# Fitting a nanobody to the helical face of BrxC

A proline, an isoleucine and an alanine offer a binder only a small greasy patch, and on this face of BrxC they are surrounded by polar side chains. The chemical problem is to cover that patch while giving its neighbours something in return for the water they lose. The target is the monothiol bacilliredoxin BrxC from Bacillus subtilis, and the binder is a nanobody. All structures and binding effects here are computed rather than measured, so they may be mistaken.

Target sequence: MAKQLIQSEEEFKRIAEQEGVFVFLKHSTTCPISQAAFHEFDAFANQHEDVPAYYLQVQEARPLSNFIAETYGVKHESPQIFIIQNGEVKWHTSHSQITEAAIEQHLS

Starting nanobody: QVQLVESGGGLVQAGGSLRLSCAASGFTGPPYYMGWYRQAPGKQRELVAAIIGDGDEDYADFVKGRFTISRGNAKNTVYLQMNSLSVEDTAVYYCATVIIDRSGGTLHSYWGQGTQVTVSS

Structure prediction before any mutation:
């Protein structure tokens, strides 16, 4: 499944109701680490089409970014990635640690 | 040890052109990401242009065809050709690179010391 940009709290609420696993990236378009992390995330999404993959652009969706931090009780960072399983955070990491391999490692 | 050396900055009249160069050394193989950022006095650093992965190019909206990023033959050098310069382009321009350490599964960013571009009216 191709990665999907989300822009609003309403969109995220519908996504968060999913059973099973999905991944979600907070991306900062002005940060070199985030650009590299986004490329790794895209590679992951292309290799794992059975895992729904979503992202937001922090500069364009700050209310949504804040909502996610409040919802999961995880301090906002960018770039930041979550693996959500059955409505709960299975794993999250940020910055230099966001690679295709790291995401794959924590799916299972 | 990774080092980035920028060159090509200077003083230029509005409407003129400059070509910035960034040479990266101290790593094996081409960098995963090489890009240009700029910071004007009192402003936040912002992306200008970048090349990532197999050569995908990304440009900030304010560039609008005036600047072109390209990679040198050795793939560890990037250039920024800047045309139709205006006073709003005055800034320190920084080269940035990101390397992926596959053994550790981590991303590493590096920055040059910057080169001044000053556009006079």
């Amino acid at each position: 499944m191709a990665k999907q940009l989300i822009q609003s709290e309403e969109e995220f609420k519908r996504i968060a109701e999913q059973e099973g696993v999905f991944v979600f990236l907070k991306h900062s378009t002005t940060c070199p680490i985030s650009q590299a992390a986004f490329h790794e995330f895209d590679a992951f999404a292309n290799q794992h089409e059975d895992v729904p993959a979503y992202y937001l652009q922090v500069q364009e969706a700050r209310p949504l970014s804040n909502f996610i931090a409040e919802t999961y009780g995880v301090k906002h960072e960018s770039p930041q990635i979550f693996i959500i399983q059955n409505g709960e955070v299975k794993w999250h990491t940020s910055h230099s640690q966001i690679t295709e391999a790291a995401i794959e490692q924590h799916l299972s | 040890q990774v080092q980035l050396v920028e060159s090509g900055g200077g003083l230029v009249q509005a409407g003129g052109s400059l070509r910035l160069s960034c040479a990266a050394s101290g790593f094996t193989g081409p960098p995963y990401y090489m890009g240009w950022y700029r910071q004007a006095p009192g402003k936040q650093r912002e992306l200008v242009a970048a090349i990532i992965g197999d050569g995908d190019e990304d440009y900030a909206d304010f560039v609008k065809g005036r600047f072109t990023i390209s990679r040198g033959n050795a793939k560890n050098t990037v250039y920024l050709q800047m045309n139709s310069l205006s006073v709003e382009d005055t800034a320190v321009y920084y080269c940035a690179t990101v390397i992926i350490d596959r053994s550790g599964g981590t991303l590493h960013s590096y920055w040059g010391q910057g080169t001044q571009v000053t556009v006079s009216s």

Residues are numbered sequentially along each chain, without an antibody numbering scheme. Each round makes swaps in the reference, the best nanobody so far.

## 1. What does I52F/S109G do to the starting design?

Ile52 in the binder's CDR2 loop rests against target His39, and Ser109 in CDR3 against target Ile33. Computed binding stays about level, so the start remains the reference. Phe52 still meets His39, while Gly109 hardly reaches Ile33. Both swaps could be neutral, or their effects could cancel.

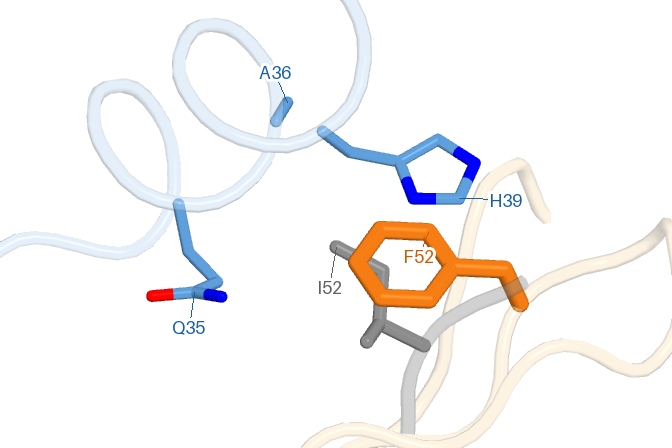
I52F beside target Gln35, Ala36 and His39, with the old side chain gray, the new one orange and the target's residues blue. These views use one predicted model apiece and draw its polar contacts as dashes; only those that persist from model to model count as bonds in the text.

## 2. How does CDR1 take Y32H/Y33N?

Binder Tyr32 lies against target Ala36, His39 and Glu40, hydrogen bonding to the last two, while Tyr33 covers target Pro32 and Gln35. The variant is a far poorer predicted binder and is set aside. Neither new residue can be placed reliably. Losing two broad rings probably removes much of the grip on the helix, though their shares cannot be separated.

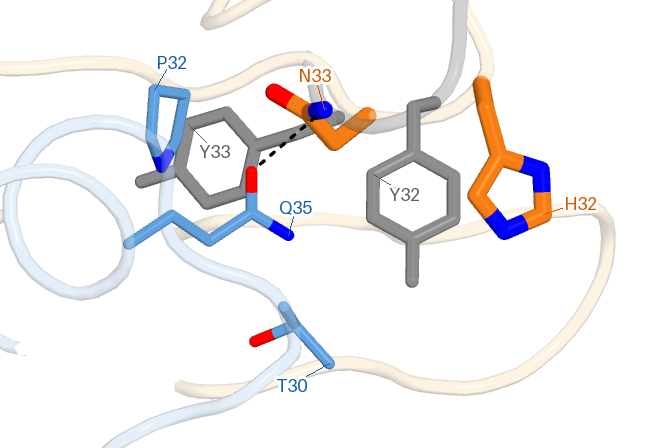
Y32H/Y33N near target Thr30, Pro32 and Gln35, with the old binder laid onto the new pose.

## 3. What does I52F do alone?

This swap again replaces the isoleucine touching target His39. Computed binding goes up, and I52F enters the reference. Phe52 keeps that contact, and its flat ring may suit histidine better than a branched chain does. Binder Tyr33 and Leu47 also gain hydrogen bonds to the target backbone, at Pro32 and Thr29 respectively. By comparison, S109G appears to have cancelled this benefit in round 1.

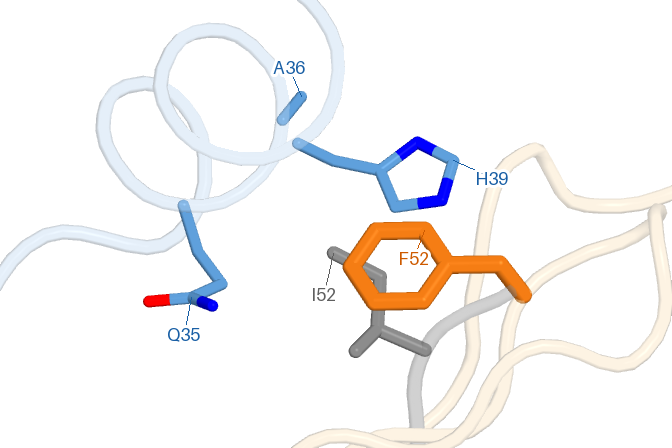
I52F with target Gln35, Ala36 and His39.

## 4. Where does G29F/Y33M/T106E lead?

Binder Gly29 has no steady partner, and Thr106 grazes target Ser96. Tyr33 touches target Pro32, Gln35 and Ala36 and bonds to the proline's backbone. The result is a better predicted binder, and all three swaps carry forward.

Met33 keeps Pro32 and Gln35 but loses the hydrogen bond, Phe29 finds no lasting contact, and Glu106 only brushes Ser96. Flexible methionine may fit the proline well, but the contacts do not explain the gain or single out a swap.

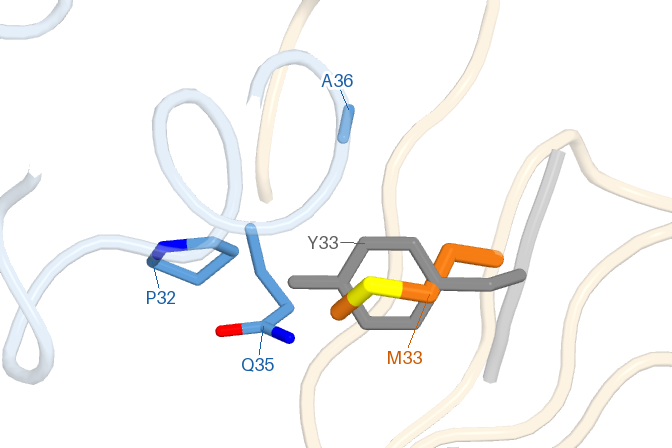
Y33M beside target Pro32, Gln35 and Ala36.

## 5. What follows from D58H/E106S?

Binder Asp58 hydrogen bonds to target Gln35, and Glu106 lightly touches target Ser96. Computed binding goes down sharply, and the reference stands. Ser106 settles against Ser96, but His58 loses the bond to Gln35, and binder Asp54 and Asp56 let go of target His39. A bulky ring may be unable to reproduce aspartate's bonding geometry, although either swap could contribute.

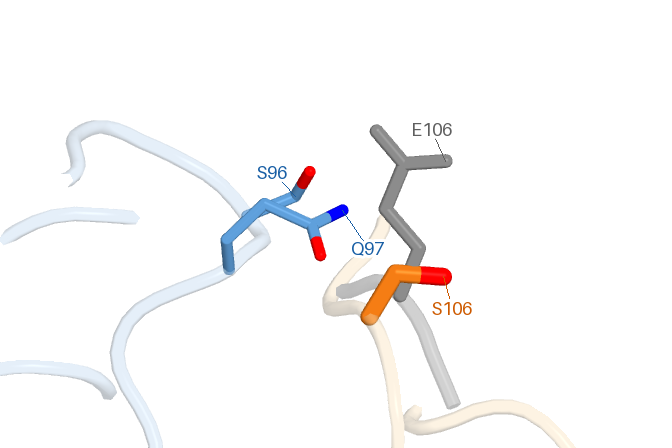
E106S near target Ser96 and Gln97, with the old binder laid onto the new pose.

## 6. How does D54Q/G105T/L107R fare?

Binder Asp54 bonds to target His39, and Gly105 skims target Ser96. Leu107 sits against target Ile33 and Ser96, bonding to the serine through its backbone. Predicted binding hardly moves, so the swaps are left behind.

Arg107 keeps that bond and adds a salt bridge to target Glu40 and a hydrogen bond to the backbone of target Ile98. However, Gln54 loses His39, binder Val98 and Arg107 no longer cover Ile33, and Thr105 stays peripheral. The gains and losses plausibly balance.

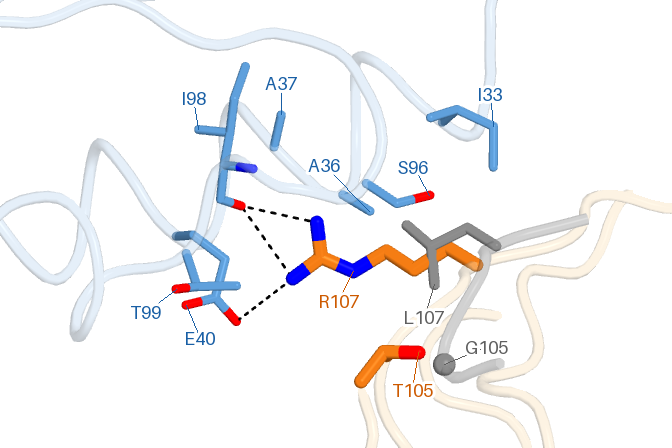
G105T/L107R with target residues including Ile33, Glu40, Ser96 and Ile98.

## 7. What does I100R/H108S change?

In CDR3, Ile100 has no stable target contact and His108 just reaches target Ile33. This pair makes a better predicted binder and becomes the reference. Arg100 brushes target Ser96 and Thr99, Ser108 still grazes Ile33, and binder Tyr32 regains the packing against target Glu40 that it lost in round 4. Arginine may suit this polar rim better than isoleucine, but such light contacts leave the cause uncertain.

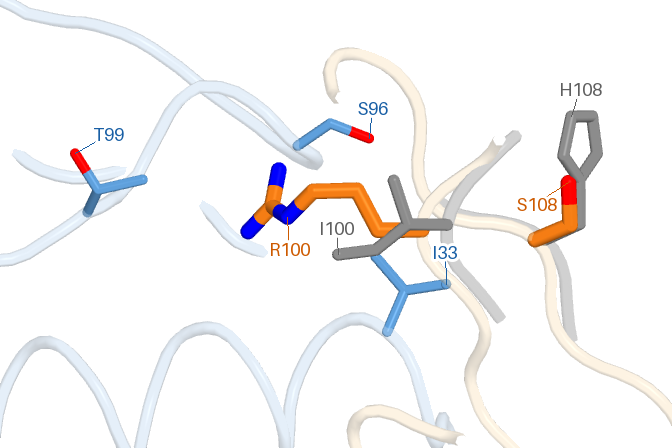
I100R/H108S near target Ile33, Ser96 and Thr99.

## 8. How does the interface respond to V98W?

Binder Val98 sits directly on target Pro32 and Ile33, in the greasy patch. Computed binding goes down steeply, so valine stays. The tryptophan has no dependable placement to inspect. Most likely its double ring is too large for a space that valine already fills.

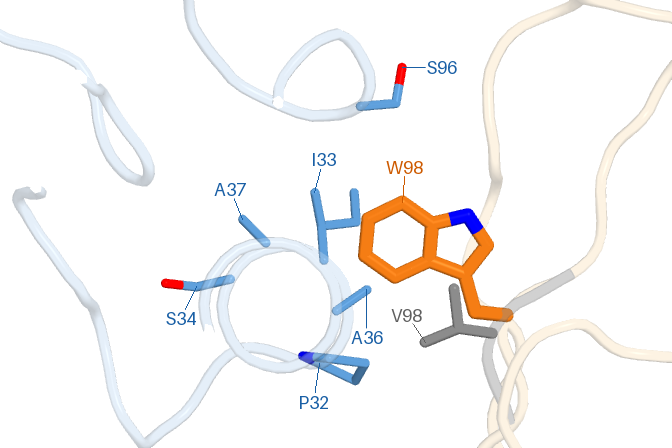
V98W among target residues including Pro32, Ile33 and Ala36.

## 9. What comes of R100K/S109G?

Binder Arg100 skims target Ser96 and Thr99, while Ser109 rests on target Pro32 and Ile33. The variant is a poorer predicted binder and is dropped. Lys100 has no steady partner, Gly109 retains only a trace of contact with Ile33, and binder Leu107 comes away from Ser96. Glycine probably leaves a gap and loosens the loop, consistent with round 1, though lysine may share responsibility.

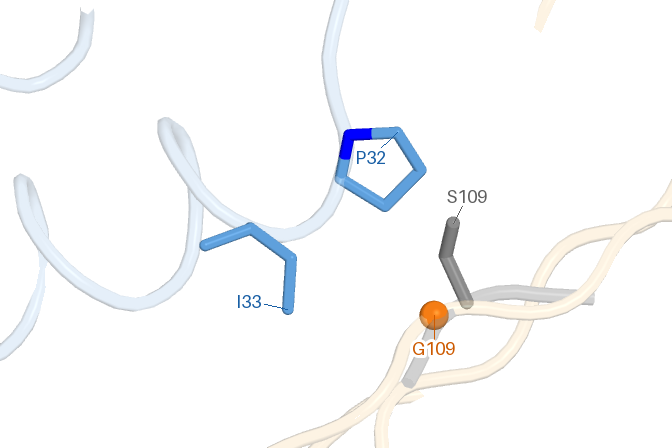
S109G beside target Pro32 and Ile33.

## 10. How does D56T/E106A/S109G compare?

In this reference, Asp56 touches target His39, Glu106 hydrogen bonds to target Ser96, and Ser109 covers target Pro32 and Ile33. Computed binding goes down, and nothing is kept. Thr56 preserves its contact, but Gly109 gives up most of its packing, and neither Ala106 nor binder Leu107 bonds to Ser96. The recurring glycine is a reasonable suspect, although this round does not isolate it.

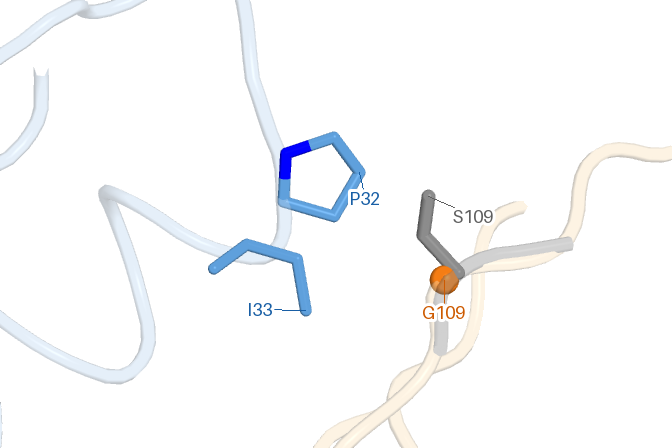
S109G with target Pro32 and Ile33.

## 11. What is the effect of D56I/D58N?

Binder Asp56 leans on target His39, and Asp58 bonds to target Gln35. Predicted binding is essentially unchanged, as is the reference. Ile56 and Asn58 each preserve the old interaction, so neither negative charge seems essential. Read alongside round 5, this suggests that position 58 needs a compact hydrogen bonding group, whether acid or amide.

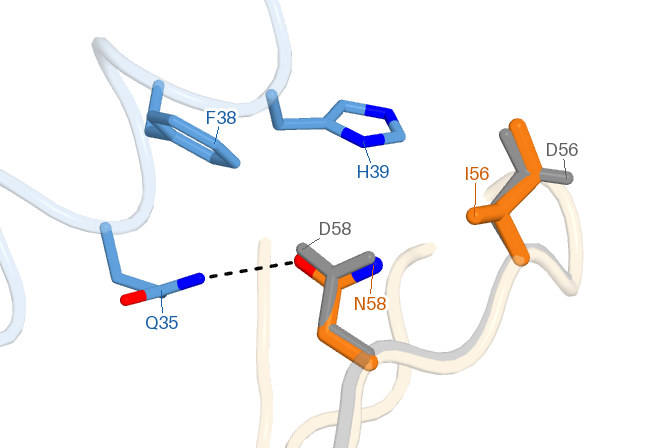
D56I/D58N near target Gln35, Phe38 and His39.

## 12. What happens with M33Y/L107Y/S109D?

Binder Met33 touches target Pro32 and Gln35, Leu107 meets target Ile33 and Ser96, and Ser109 lies on target Pro32 and Ile33. The combination is a much poorer predicted binder and is discarded.

All three positions keep their partners, and both tyrosines reach target Ala36, but framework residues Tyr37 and Leu47 lose contacts with target Thr30 and Thr29 respectively. Pressing charged Asp109 against nonpolar side chains is probably costly, and the added rings may shift the binder.

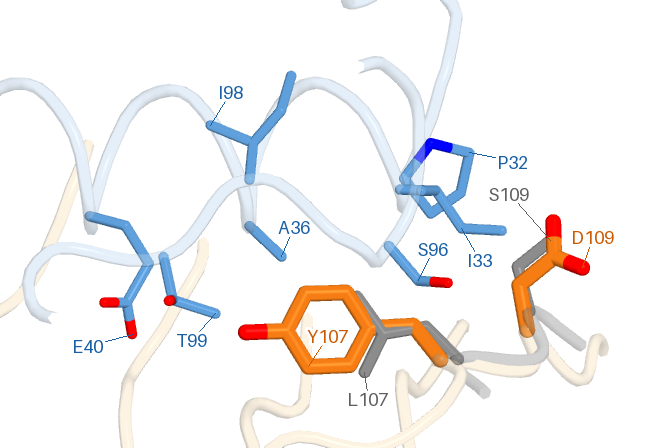
L107Y/S109D with target residues including Pro32, Ile33, Ala36 and Ser96.

## 13. What does R100K do alone?

Binder Arg100 makes only glancing contact with target Ser96 and Thr99. With lysine, computed binding goes down, so arginine remains. Lys100 finds no lasting partner, and the backbone bond from binder Leu107 to Ser96 disappears, as in round 9. Positive charge alone appears insufficient, and arginine's broad guanidinium group may help position the loop.

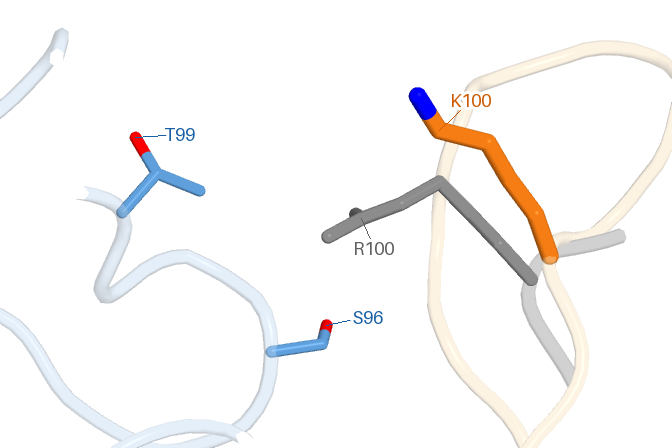
R100K near target Ser96 and Thr99.

## 14. How does CDR3 take E106R/L107F?

Binder Glu106 bonds to target Ser96, and Leu107 touches both that serine and target Ile33. The pair gives a poorer predicted binder, and the reference holds. Arg106 loses its hydrogen bond, while Phe107 leaves Ile33 for target Ala36 and Glu40. Binder Arg100 gains a salt bridge to Glu40, apparently too little to offset what may be a less suitable fit for the ring.

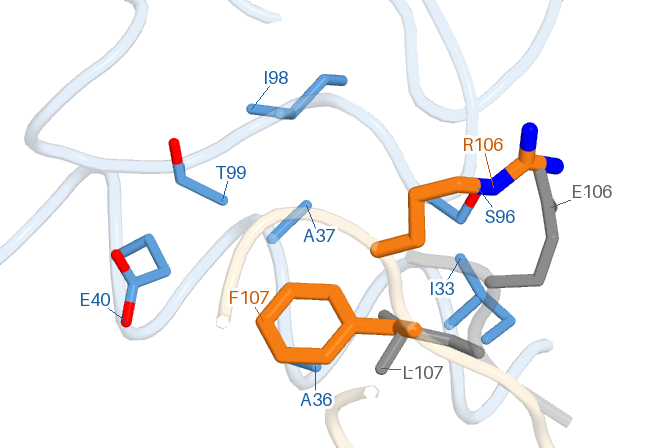
E106R/L107F with target residues including Ile33, Ala36, Glu40 and Ser96.

## 15. Where does Y32S/V98I lead?

Binder Tyr32 spans target Ala36, His39 and Glu40, bonding to the alanine's backbone and to the glutamate. Val98 rests on target Pro32 and Ile33. Computed binding goes down a long way, and neither swap is retained. Ile98 keeps valine's partners, but Ser32 loses steady contact, and hydrogen bonds elsewhere to target Thr29, His39 and Ser96 vanish. The missing tyrosine is the likelier cause, echoing round 2, though extra bulk at 98 may contribute.

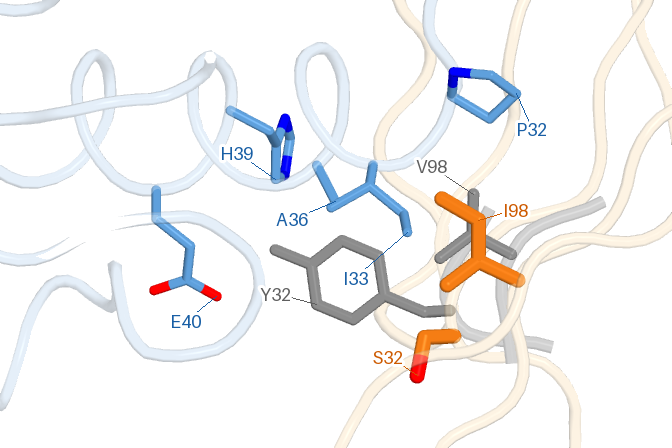
Y32S/V98I beside target Pro32, Ile33, Ala36, His39 and Glu40.

## 16. What does E106S do alone?

Binder Glu106 hydrogen bonds to target Ser96. The serine variant is a comparable predicted binder, so the reference keeps glutamate. Ser106 only brushes Ser96, suggesting that the bond is worth little, perhaps because water can replace it. This also points to D58H as the main problem in round 5, although the reference has changed since.

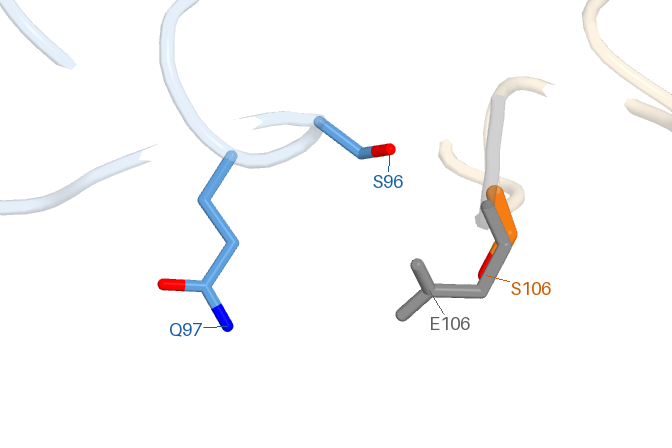
E106S near target Ser96 and Gln97.

## 17. How does S103R/E106R/L107F fare?

Binder Ser103 has no regular partner, Glu106 bonds to target Ser96, and Leu107 contacts target Ile33 and Ser96. Computed binding goes down, leaving the reference in place. Arg103 stays unengaged, Arg106 skims the surface, and Phe107 again trades Ile33 for target Ala36 and Glu40, this time losing its backbone bond to Ser96. Since position 106 tolerates serine, the cost probably comes from the phenylalanine or the added arginines.

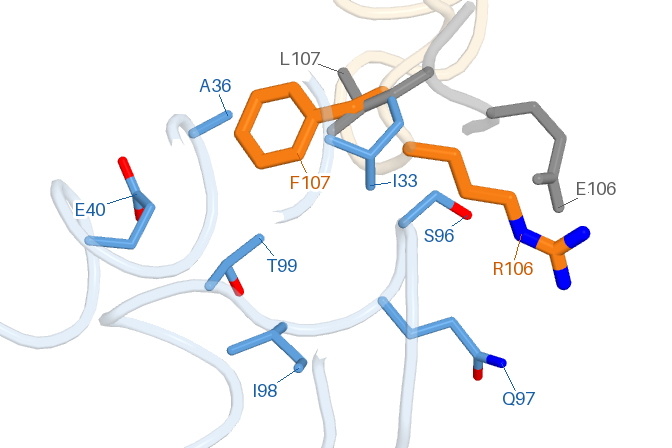
E106R/L107F with target residues including Ile33, Ala36, Glu40, Ser96 and Gln97.

## The resulting design and what BrxC asks of a binder

The best design is the reference from round 7. It carries G29F/Y33M/I52F/I100R/T106E/H108S and is a far better predicted binder than the start, with a confidently modelled interface.

Final nanobody: QVQLVESGGGLVQAGGSLRLSCAASGFTFPPYMMGWYRQAPGKQRELVAAIFGDGDEDYADFVKGRFTISRGNAKNTVYLQMNSLSVEDTAVYYCATVIRDRSGGELSSYWGQGTQVTVSS

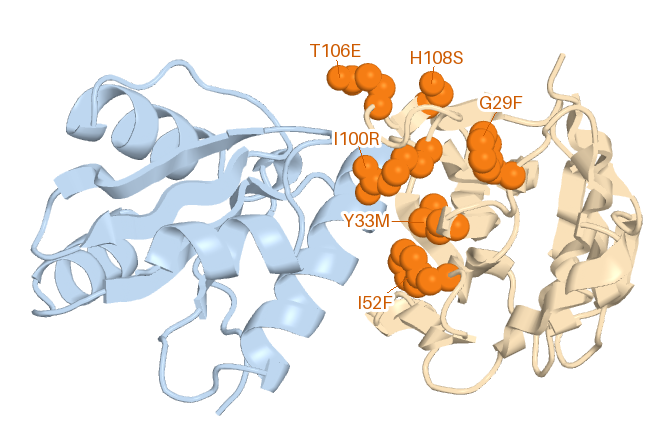
The whole final complex, with the target pale blue, the binder pale orange and the side chains that differ from the start as orange spheres.

The predictions favor a close, uncharged cover over target Pro32 and Ile33, supplied by binder Met33, Val98, Leu107 and Ser109 with framework Tyr37 and Trp111. Along the helix, they favor aromatic rings: binder Tyr32 across target Ala36, His39 and Glu40, and Phe52 against His39. At the rim, they prefer aspartate or asparagine at binder position 58 for target Gln35, and arginine over lysine at 100, near target Ser96. Binder positions 56 and 106 are more forgiving.

The clearest things to avoid in the binder are tryptophan at 98 and glycine at 109. On the evidence of combined swaps, the predictions also disfavor replacing Tyr32, or placing histidine at 58, aspartate at 109 or an aromatic ring at 107. New salt bridges to target Glu40 bring no net predicted gain in variants that also give up packing on the greasy patch.